# A nanobody against a bacterial HPr domain-containing protein

Target, an HPr domain-containing protein: MTRPSTENDYAERMVEIRHEEGLHMRPAMQFVDCANNFESQISVQKDTQIVDAKSIMQVTMLAATRGTILKCTARGRDAREAVETLAKILEEGIPPDKGQEKSKEKGPKPP

Starting nanobody (both chains are numbered sequentially, without an antibody scheme): QVQLVESGGGLVQPGRSLRLSCAASGYIKRGDIVAWYRQAPGKQRELVASIYLSWLPNYADSVKGRFTISRDNGKNTVYLQMNSLKPEDTAVYYCNVKRGKYWGQGTQVTVSS

Backbone model:
């Protein structure tokens, strides 16, 4: 009979991609990496195309560019946190000089 | 395994500042979100602030403009600068790494006249 609201919370947010790079490979990788921090199921919709926000293959297939309107939807206990954080990535972007993932060794460092 | 240790809590008067630290031992992936939660007596635990990588913060509405989260990758440490503290900020503050559900033991912050 009891229905805890946090277990099955739902959140959605319409967001416009504002940063110049759009949702290309590297920004898409960062978006998907961020999405995978959350327990909630997360979807991104462009027009009629709905994809799993935790799948890099699906997200890149959206081919979303600057100015594209996306609908982020999340369902789970951290749904609101998820859509708010991911919307920020889409609207503001991640600065390249501080946000890059150091996924491999850097090349030779300048002296 | 990651162990998290919070510090910096205490008793302060309204309007004052505190800086909380969360020192991590073990490996935290660069893409892991680190967050601060708080829980006041008799209330549900709530998100205060989170940070993705080292520059993408997110804040609860109740603390925007007063609290700042930051992350020092070199020290494997996350900070919460709490300015303009109010009695409503009184709580145990917990550090959390979301992707492993690692939690610290908490540090008490009490804001009282």
């Amino acid at each position: 009979m009891t229905r805890p609201s946090t277990e099955n919370d739902y959140a959605e947010r319409m967001v416009e991609i504002r940063h110049e790079e759009g949702l290309h490979m590297r920004p898409a990788m960062q978006f998907v990496d961020c999405a995978n921090n959350f327990e909630s199921q997360i979807s991104v919709q462009k027009d009629t195309q709905i994809v799993d926000a935790k799948s890099i293959m699906q997200v890149t297939m959206l081919a979303a560019t600057r100015g594209t309107i996306l609908k982020c939807t999340a369902r789970g206990r951290d749904a609101r946190e998820a859509v708010e954080t991911l919307a920020k990535i889409l609207e503001e972007g991640i600065p390249p000089d501080k946000g890059q993932e150091k996924s491999k060794e850097k090349g030779p460092k300048p002296p | 395994q990651v162990q998290l240790v919070e510090s910096g809590g205490g008793l302060v008067q309204p309007g004052r500042s505190l800086r909380l630290s969360c020192a991590a031992s073990g490996y935290i992936k660069r893409g892991d979100i680190v967050a601060w939660y708080r829980q006041a007596p008799g209330k549900q635990r709530e998100l205060v602030a989170s940070i993705y990588l080292s520059w993408l913060p997110n804040y609860a509405d109740s603390v925007k403009g007063r609290f700042t989260i930051s992350r020092d990758n070199g020290k494997n440490t996350v900070y919460l600068q709490m300015n303009s503290l109010k009695p409503e900020d009184t709580a145990v503050y917990y550090c959390n790494v979301k992707r492993g559900k690692y939690w610290g033991q908490g540090t008490q912050v009490t804001v009282s006249s």

All structures and effects on binding here are predictions, presumably reasonable but not measured.

## The CDR loops along target residues 30 to 38

The first variant, R30G+L53I+R99Q, has far lower predicted affinity than the starting design. The model cannot place it reliably on the target. Of the replaced residues, only R99 in CDR3 has steady contacts beforehand: it forms a salt bridge with target D33, hydrogen-bonds to that residue's backbone and lies against target N37. Losing its charge is a plausible cause, though the other replacements may contribute.

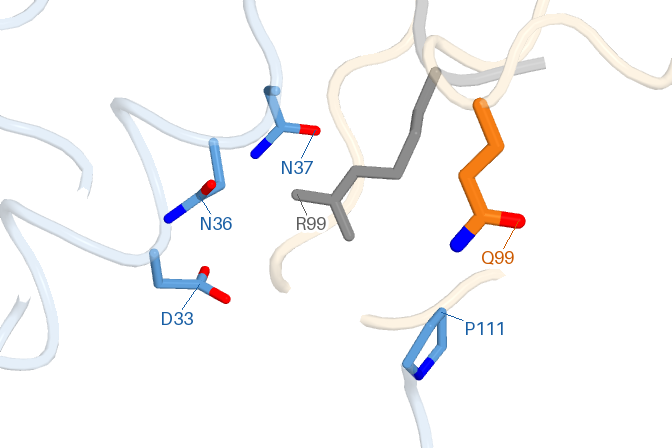
R99Q near target D33, N36 and N37, with the old side chain gray, the new one orange and target residues blue. Only one of the repeated predictions is pictured each time, with dashes for its possible hydrogen bonds; the text goes by what most predictions agree on, which may be fewer bonds.

With Y52F+S54D+P57K, all in CDR2, predicted affinity is higher, and this becomes the running best. Without the hydroxyl, F52 gives up hydrogen bonds to target Q30 and D33 but still rests on C34 and I89, nonpolar partners that suit a phenyl ring. Binder K57 keeps the backbone hydrogen bond to target K88, D54 has no lasting partner, and W55 gains contact with target G93. No single replacement can take the credit.

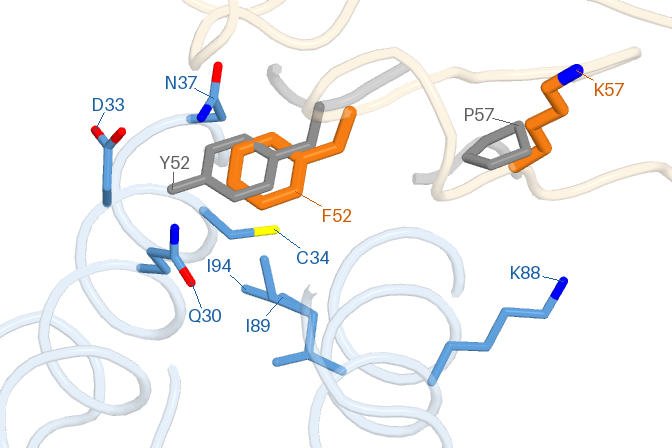
Y52F and P57K with target Q30, D33, C34, K88 and I89.

I33L+F52M has a large negative predicted effect. In CDR1, L33 keeps the backbone hydrogen bond to target N37 but loses F38, while M52 leaves target I89 and touches C34, N37 and T85. The nanobody shifts, its framework residues Y37 and L47 part from target E81, and K57 loses its bond to target K88. Both replacements stay hydrophobic, so shape probably matters here.

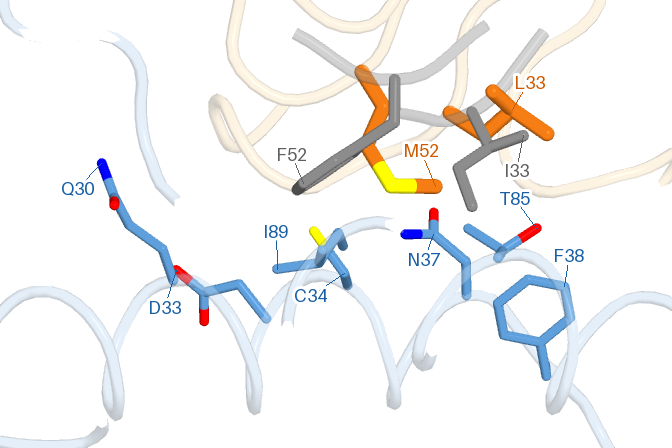
I33L and F52M with target C34, N37, F38, T85 and I89.

L53N alone raises predicted affinity and joins the running best. The leucine touches target I94, whereas the asparagine hydrogen-bonds to target Q30. An amide pairs well with a glutamine, and that bond seems to outweigh the lost nonpolar contacts, which include binder F52 with target I89 and binder W55 with target G93.

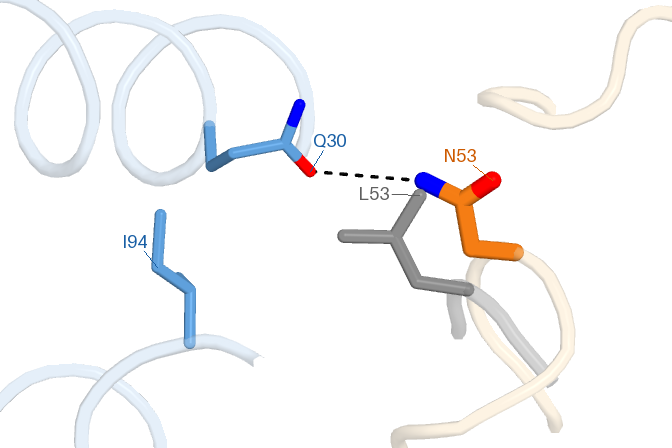
L53N with target Q30 and I94.

For G31N+F52Y+R99N, the predicted effect is negative. Binder N31 adds a hydrogen bond to target D33, and Y52 bonds to both Q30 and D33. The short, neutral N99, however, loses the arginine's salt bridge and hydrogen bond to D33 and only grazes target N37. The new bonds may fail to make up for the arginine.

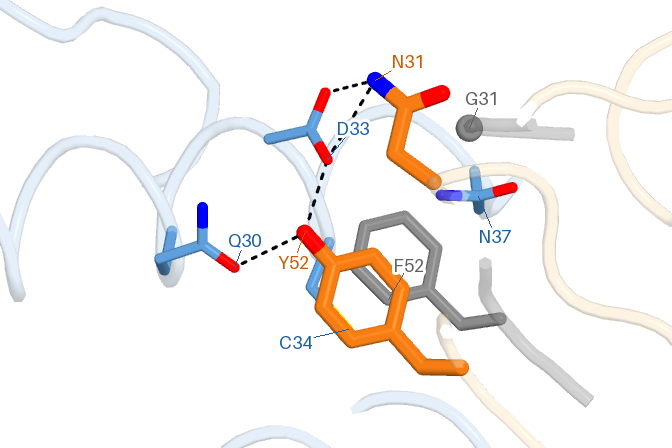
G31N and F52Y with target Q30, D33, C34 and N37.

## CDR2 and the helix bearing target T85 and K88

Predicted affinity is far lower with F52P+L56E, for which no reliable binding arrangement emerges. In the running best, F52 covers target D33 and C34, and L56 lies across target T85, K88 and I89. Proline removes the aromatic ring and constrains the backbone, while glutamate brings a charge to a partly nonpolar patch. Either could be responsible.

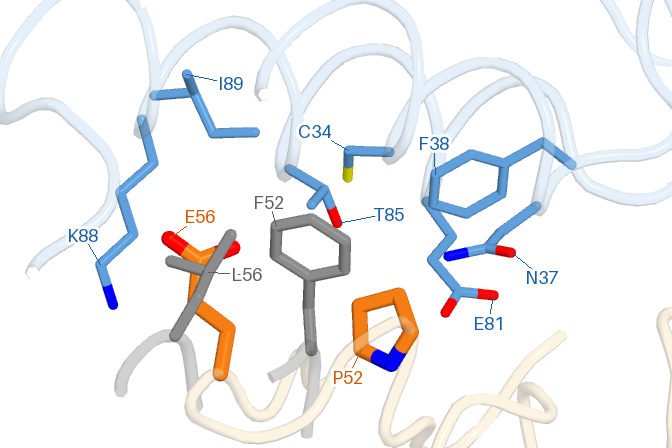
F52P and L56E with target C34, T85, K88 and I89.

I33Q+N58H also gives much lower predicted affinity, again with an uncertain placement. Binder I33 normally nestles against target N37 and F38, and N58 hydrogen-bonds to target T85 and K88. A polar glutamine is probably a poor partner for the F38 ring, although the bulkier histidine may also interfere.

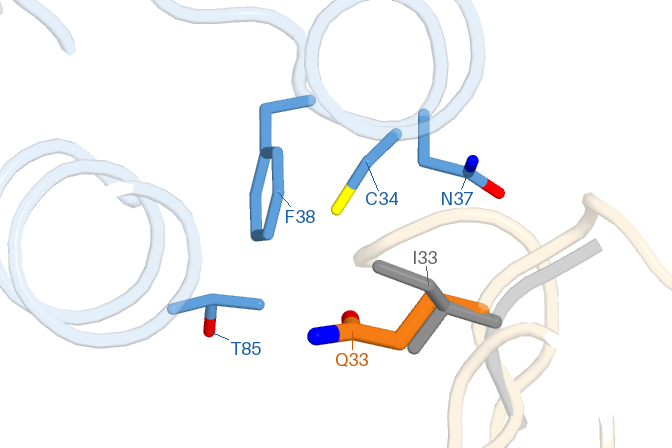
I33Q, laid onto the earlier design's pose, with target C34, N37, F38 and T85.

The predicted effect of N58T+G100Y is positive, and both replacements enter the running best. T58 sits against target T85 and K88 without the asparagine's hydrogen bonds, and binder K57 loses its backbone bond to K88. Position 100 has no steady partner before or after, but neighbouring R99 gains contact with target N37. Threonine may fit the helix better, or tyrosine may stiffen CDR3; this variant cannot separate the two.

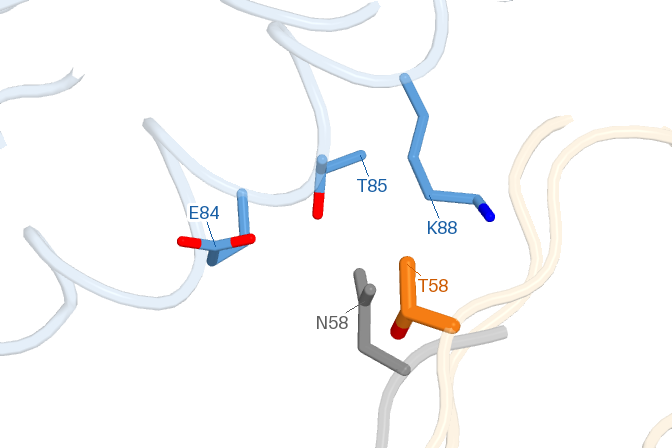
N58T with target E84, T85 and K88.

## The edges of the interface

R30K leaves predicted affinity about the same, so the running best stands. In CDR1, R30 only brushes E105 in the target's tail, and lysine finds no regular partner. The exact shape of this positive side chain seems unimportant.

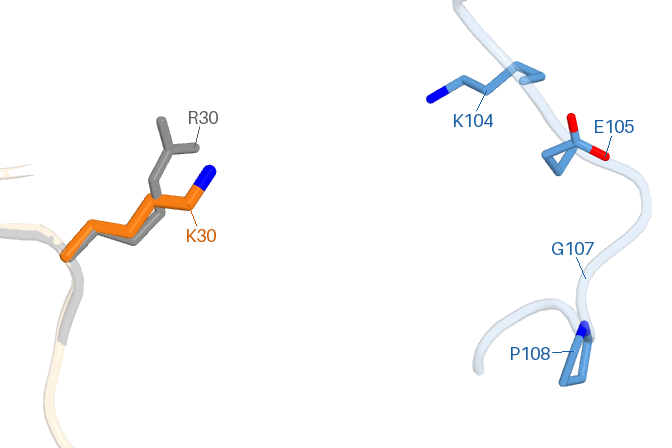
R30K near target K104, E105, G107 and P108.

Reversing the charge with R30E lowers predicted affinity. E30 makes no lasting contact; elsewhere, binder R99 gains target N36 and binder K101 lies less closely against target E39. The contacts do not readily explain the drop, but repulsion from the acidic E105 would fit both this result and the tolerance of lysine.

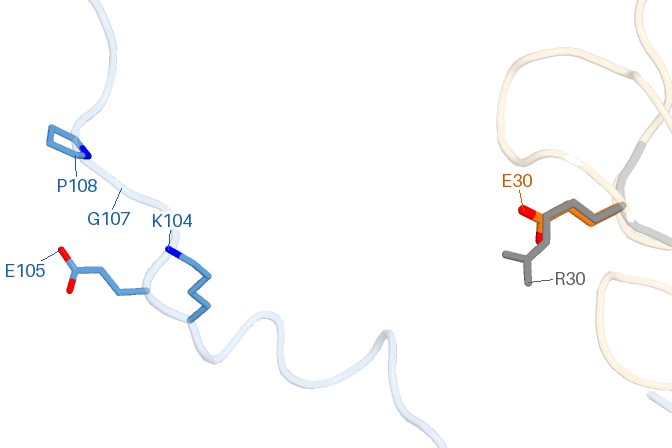
R30E near target K104, E105, G107 and P108.

D54T+K101N has essentially no predicted effect and is not carried forward. Binder D54 only skims target K104, and T54 has no steady contact. N101 loses the lysine's salt bridge to target E39, which suggests that this pair adds little, as is common for solvent-exposed salt bridges.

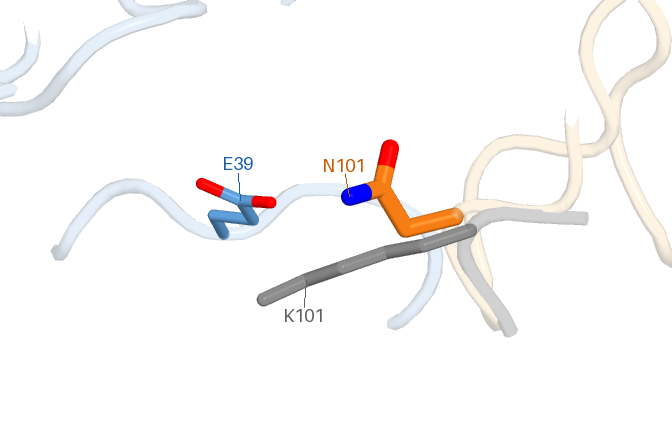
K101N with target E39.

With G31T, predicted affinity is about level, and the running best keeps its glycine. T31 preserves the backbone hydrogen bond to target N37 and adds both a hydrogen bond and close contact with target D33. Those gains may only repay the cost of displacing water from the aspartate.

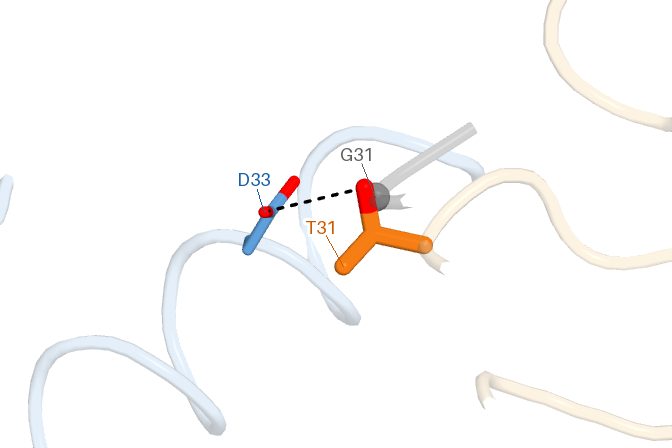
G31T with target D33.

G31I+F52Y is likewise neutral in predicted affinity and is set aside. I31 leans on target D33 and retains the backbone bond to N37. Y52 hydrogen-bonds to target Q30, but binder N53 loses its own bond there, so one partner apparently substitutes for another. Binder R99 gains target N36 and loses its salt bridge to D33, implying that this bridge is not indispensable while the arginine remains.

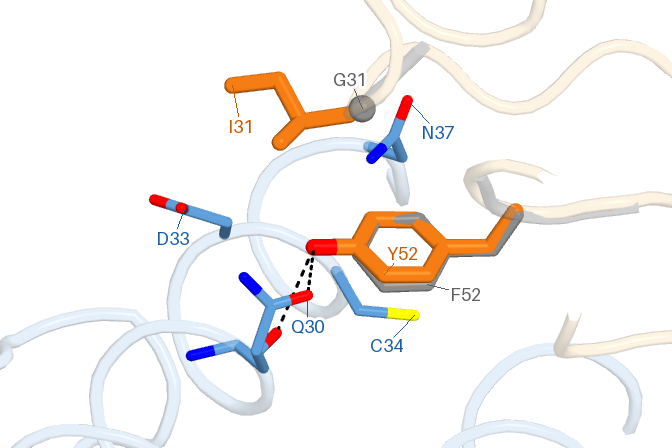
G31I and F52Y with target Q30, D33, C34 and N37.

## CDR2, CDR3 and the target's acidic residues

T58R+R99L brings a large fall in predicted affinity. R58 adds a salt bridge to target E84, while L99 loses the polar contacts with target D33 and settles against N37 and F38. The nanobody moves, and its framework residues Y37 and L47 let go of target E81. That displacement, whichever replacement drives it, probably costs more than the new bridge provides.

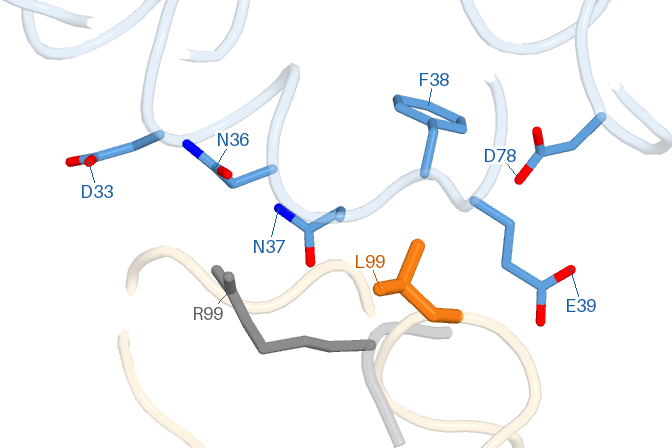
R99L with target D33, N36, N37 and F38.

For F52H+L56Q+R99L, the predicted effect is strongly negative, and the model finds no dependable pose. The binder positions facing target C34 and I89 become more polar, while the one facing target D33 loses its charge. Each is a plausible mismatch, but their shares are unknown.

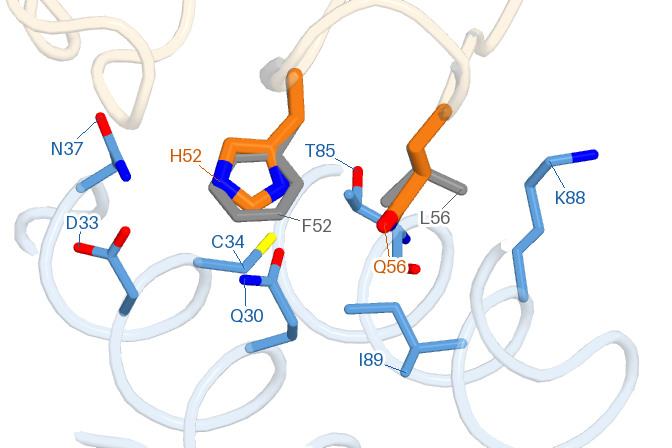
F52H and L56Q, laid onto the earlier design's pose, with target D33, C34, T85, K88 and I89.

Predicted affinity is far lower for R30H+K98Y. Binder K98 lies along target F38 and forms salt bridges with D78 and E81; tyrosine keeps only the F38 contact. Binder Y37 and L47 again lose target E81. Since position 30 has little contact either way, the missing positive charge at 98 is the likelier cause.

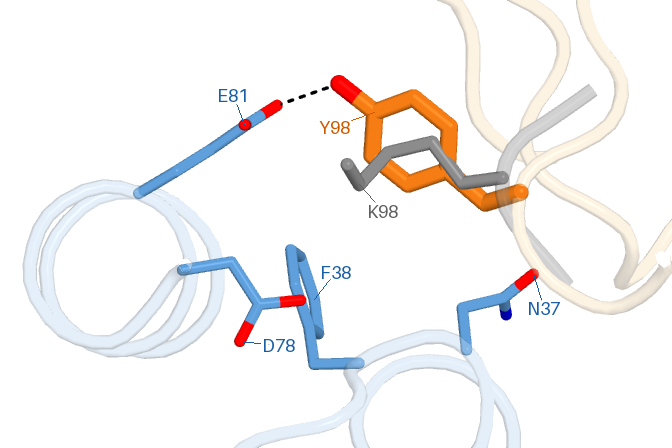
K98Y with target N37, F38, D78 and E81.

## CDR1

Y27F makes no appreciable difference to predicted affinity and is not kept. Neither ring holds a steady contact with the target, so the hydroxyl appears to have no role at the interface.

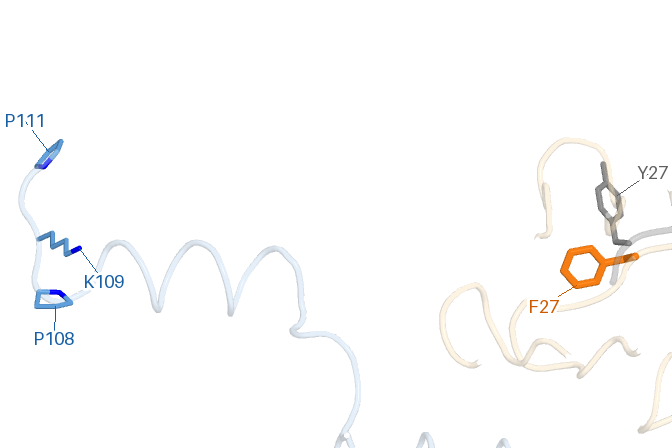
Y27F near target P108, K109 and P111.

R30D+D32S+I33Y has a negative predicted effect. Binder D30 only grazes target D33, and position 32 stays in marginal contact with target N37. Y33 keeps the isoleucine's contacts, extends to target T85 and hydrogen-bonds to E81, while binder T58 loses T85 and K101 loosens against target E39. The larger ring may crowd the site, or the acid at 30 may cost affinity, as glutamate does in the model.

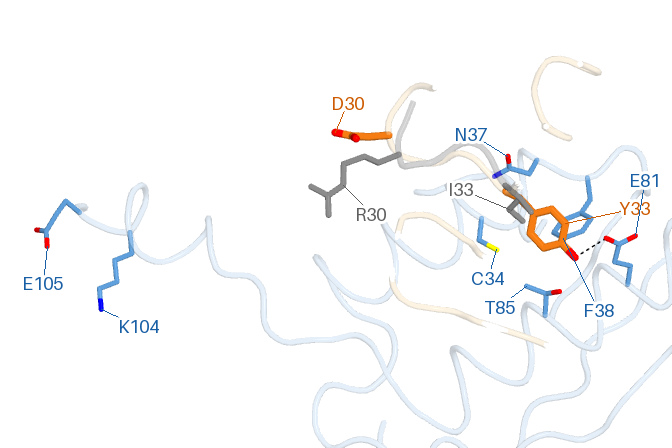
R30D and I33Y with target N37, F38, E81, T85 and E105.

## What this target wants

The best design overall carries Y52F+L53N+S54D+P57K+N58T+G100Y. Its interface is confidently modelled, and its predicted affinity is far higher than that of the start.

Best design: QVQLVESGGGLVQPGRSLRLSCAASGYIKRGDIVAWYRQAPGKQRELVASIFNDWLKTYADSVKGRFTISRDNGKNTVYLQMNSLKPEDTAVYYCNVKRYKYWGQGTQVTVSS

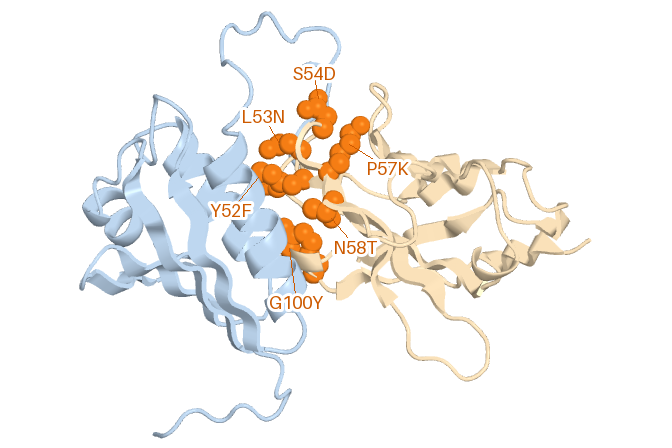
The whole final complex, with the target pale blue, the binder pale orange and side chains that differ from the start as orange spheres.

The predictions favor a nonpolar core: binder I33 against target N37 and F38, an aromatic ring at 52 over C34, L56 across T85, K88 and I89, and W55 against I94 and P95. They favor a small amide at 53 facing target Q30, the only gain traced to a single replacement. Threonine at 58 and tyrosine at 100 are supported only as a pair.

Beside this core, the predictions favor positive side chains, with binder K98 meeting target D78 and E81, and R99 meeting D33. Every variant lacking either has lower predicted affinity, though always alongside other replacements. The framework contacts of Y37 and L47 with target E81 also look worth preserving, since their loss accompanies large predicted drops. Binder positions 27, 31, 54 and 101 appear tolerant of the replacements tried.

The predictions argue against an acid at binder position 30, against polar or helix-displacing changes to the core, and against trading established contacts for extra hydrogen bonds or salt bridges, which do not reliably raise predicted affinity.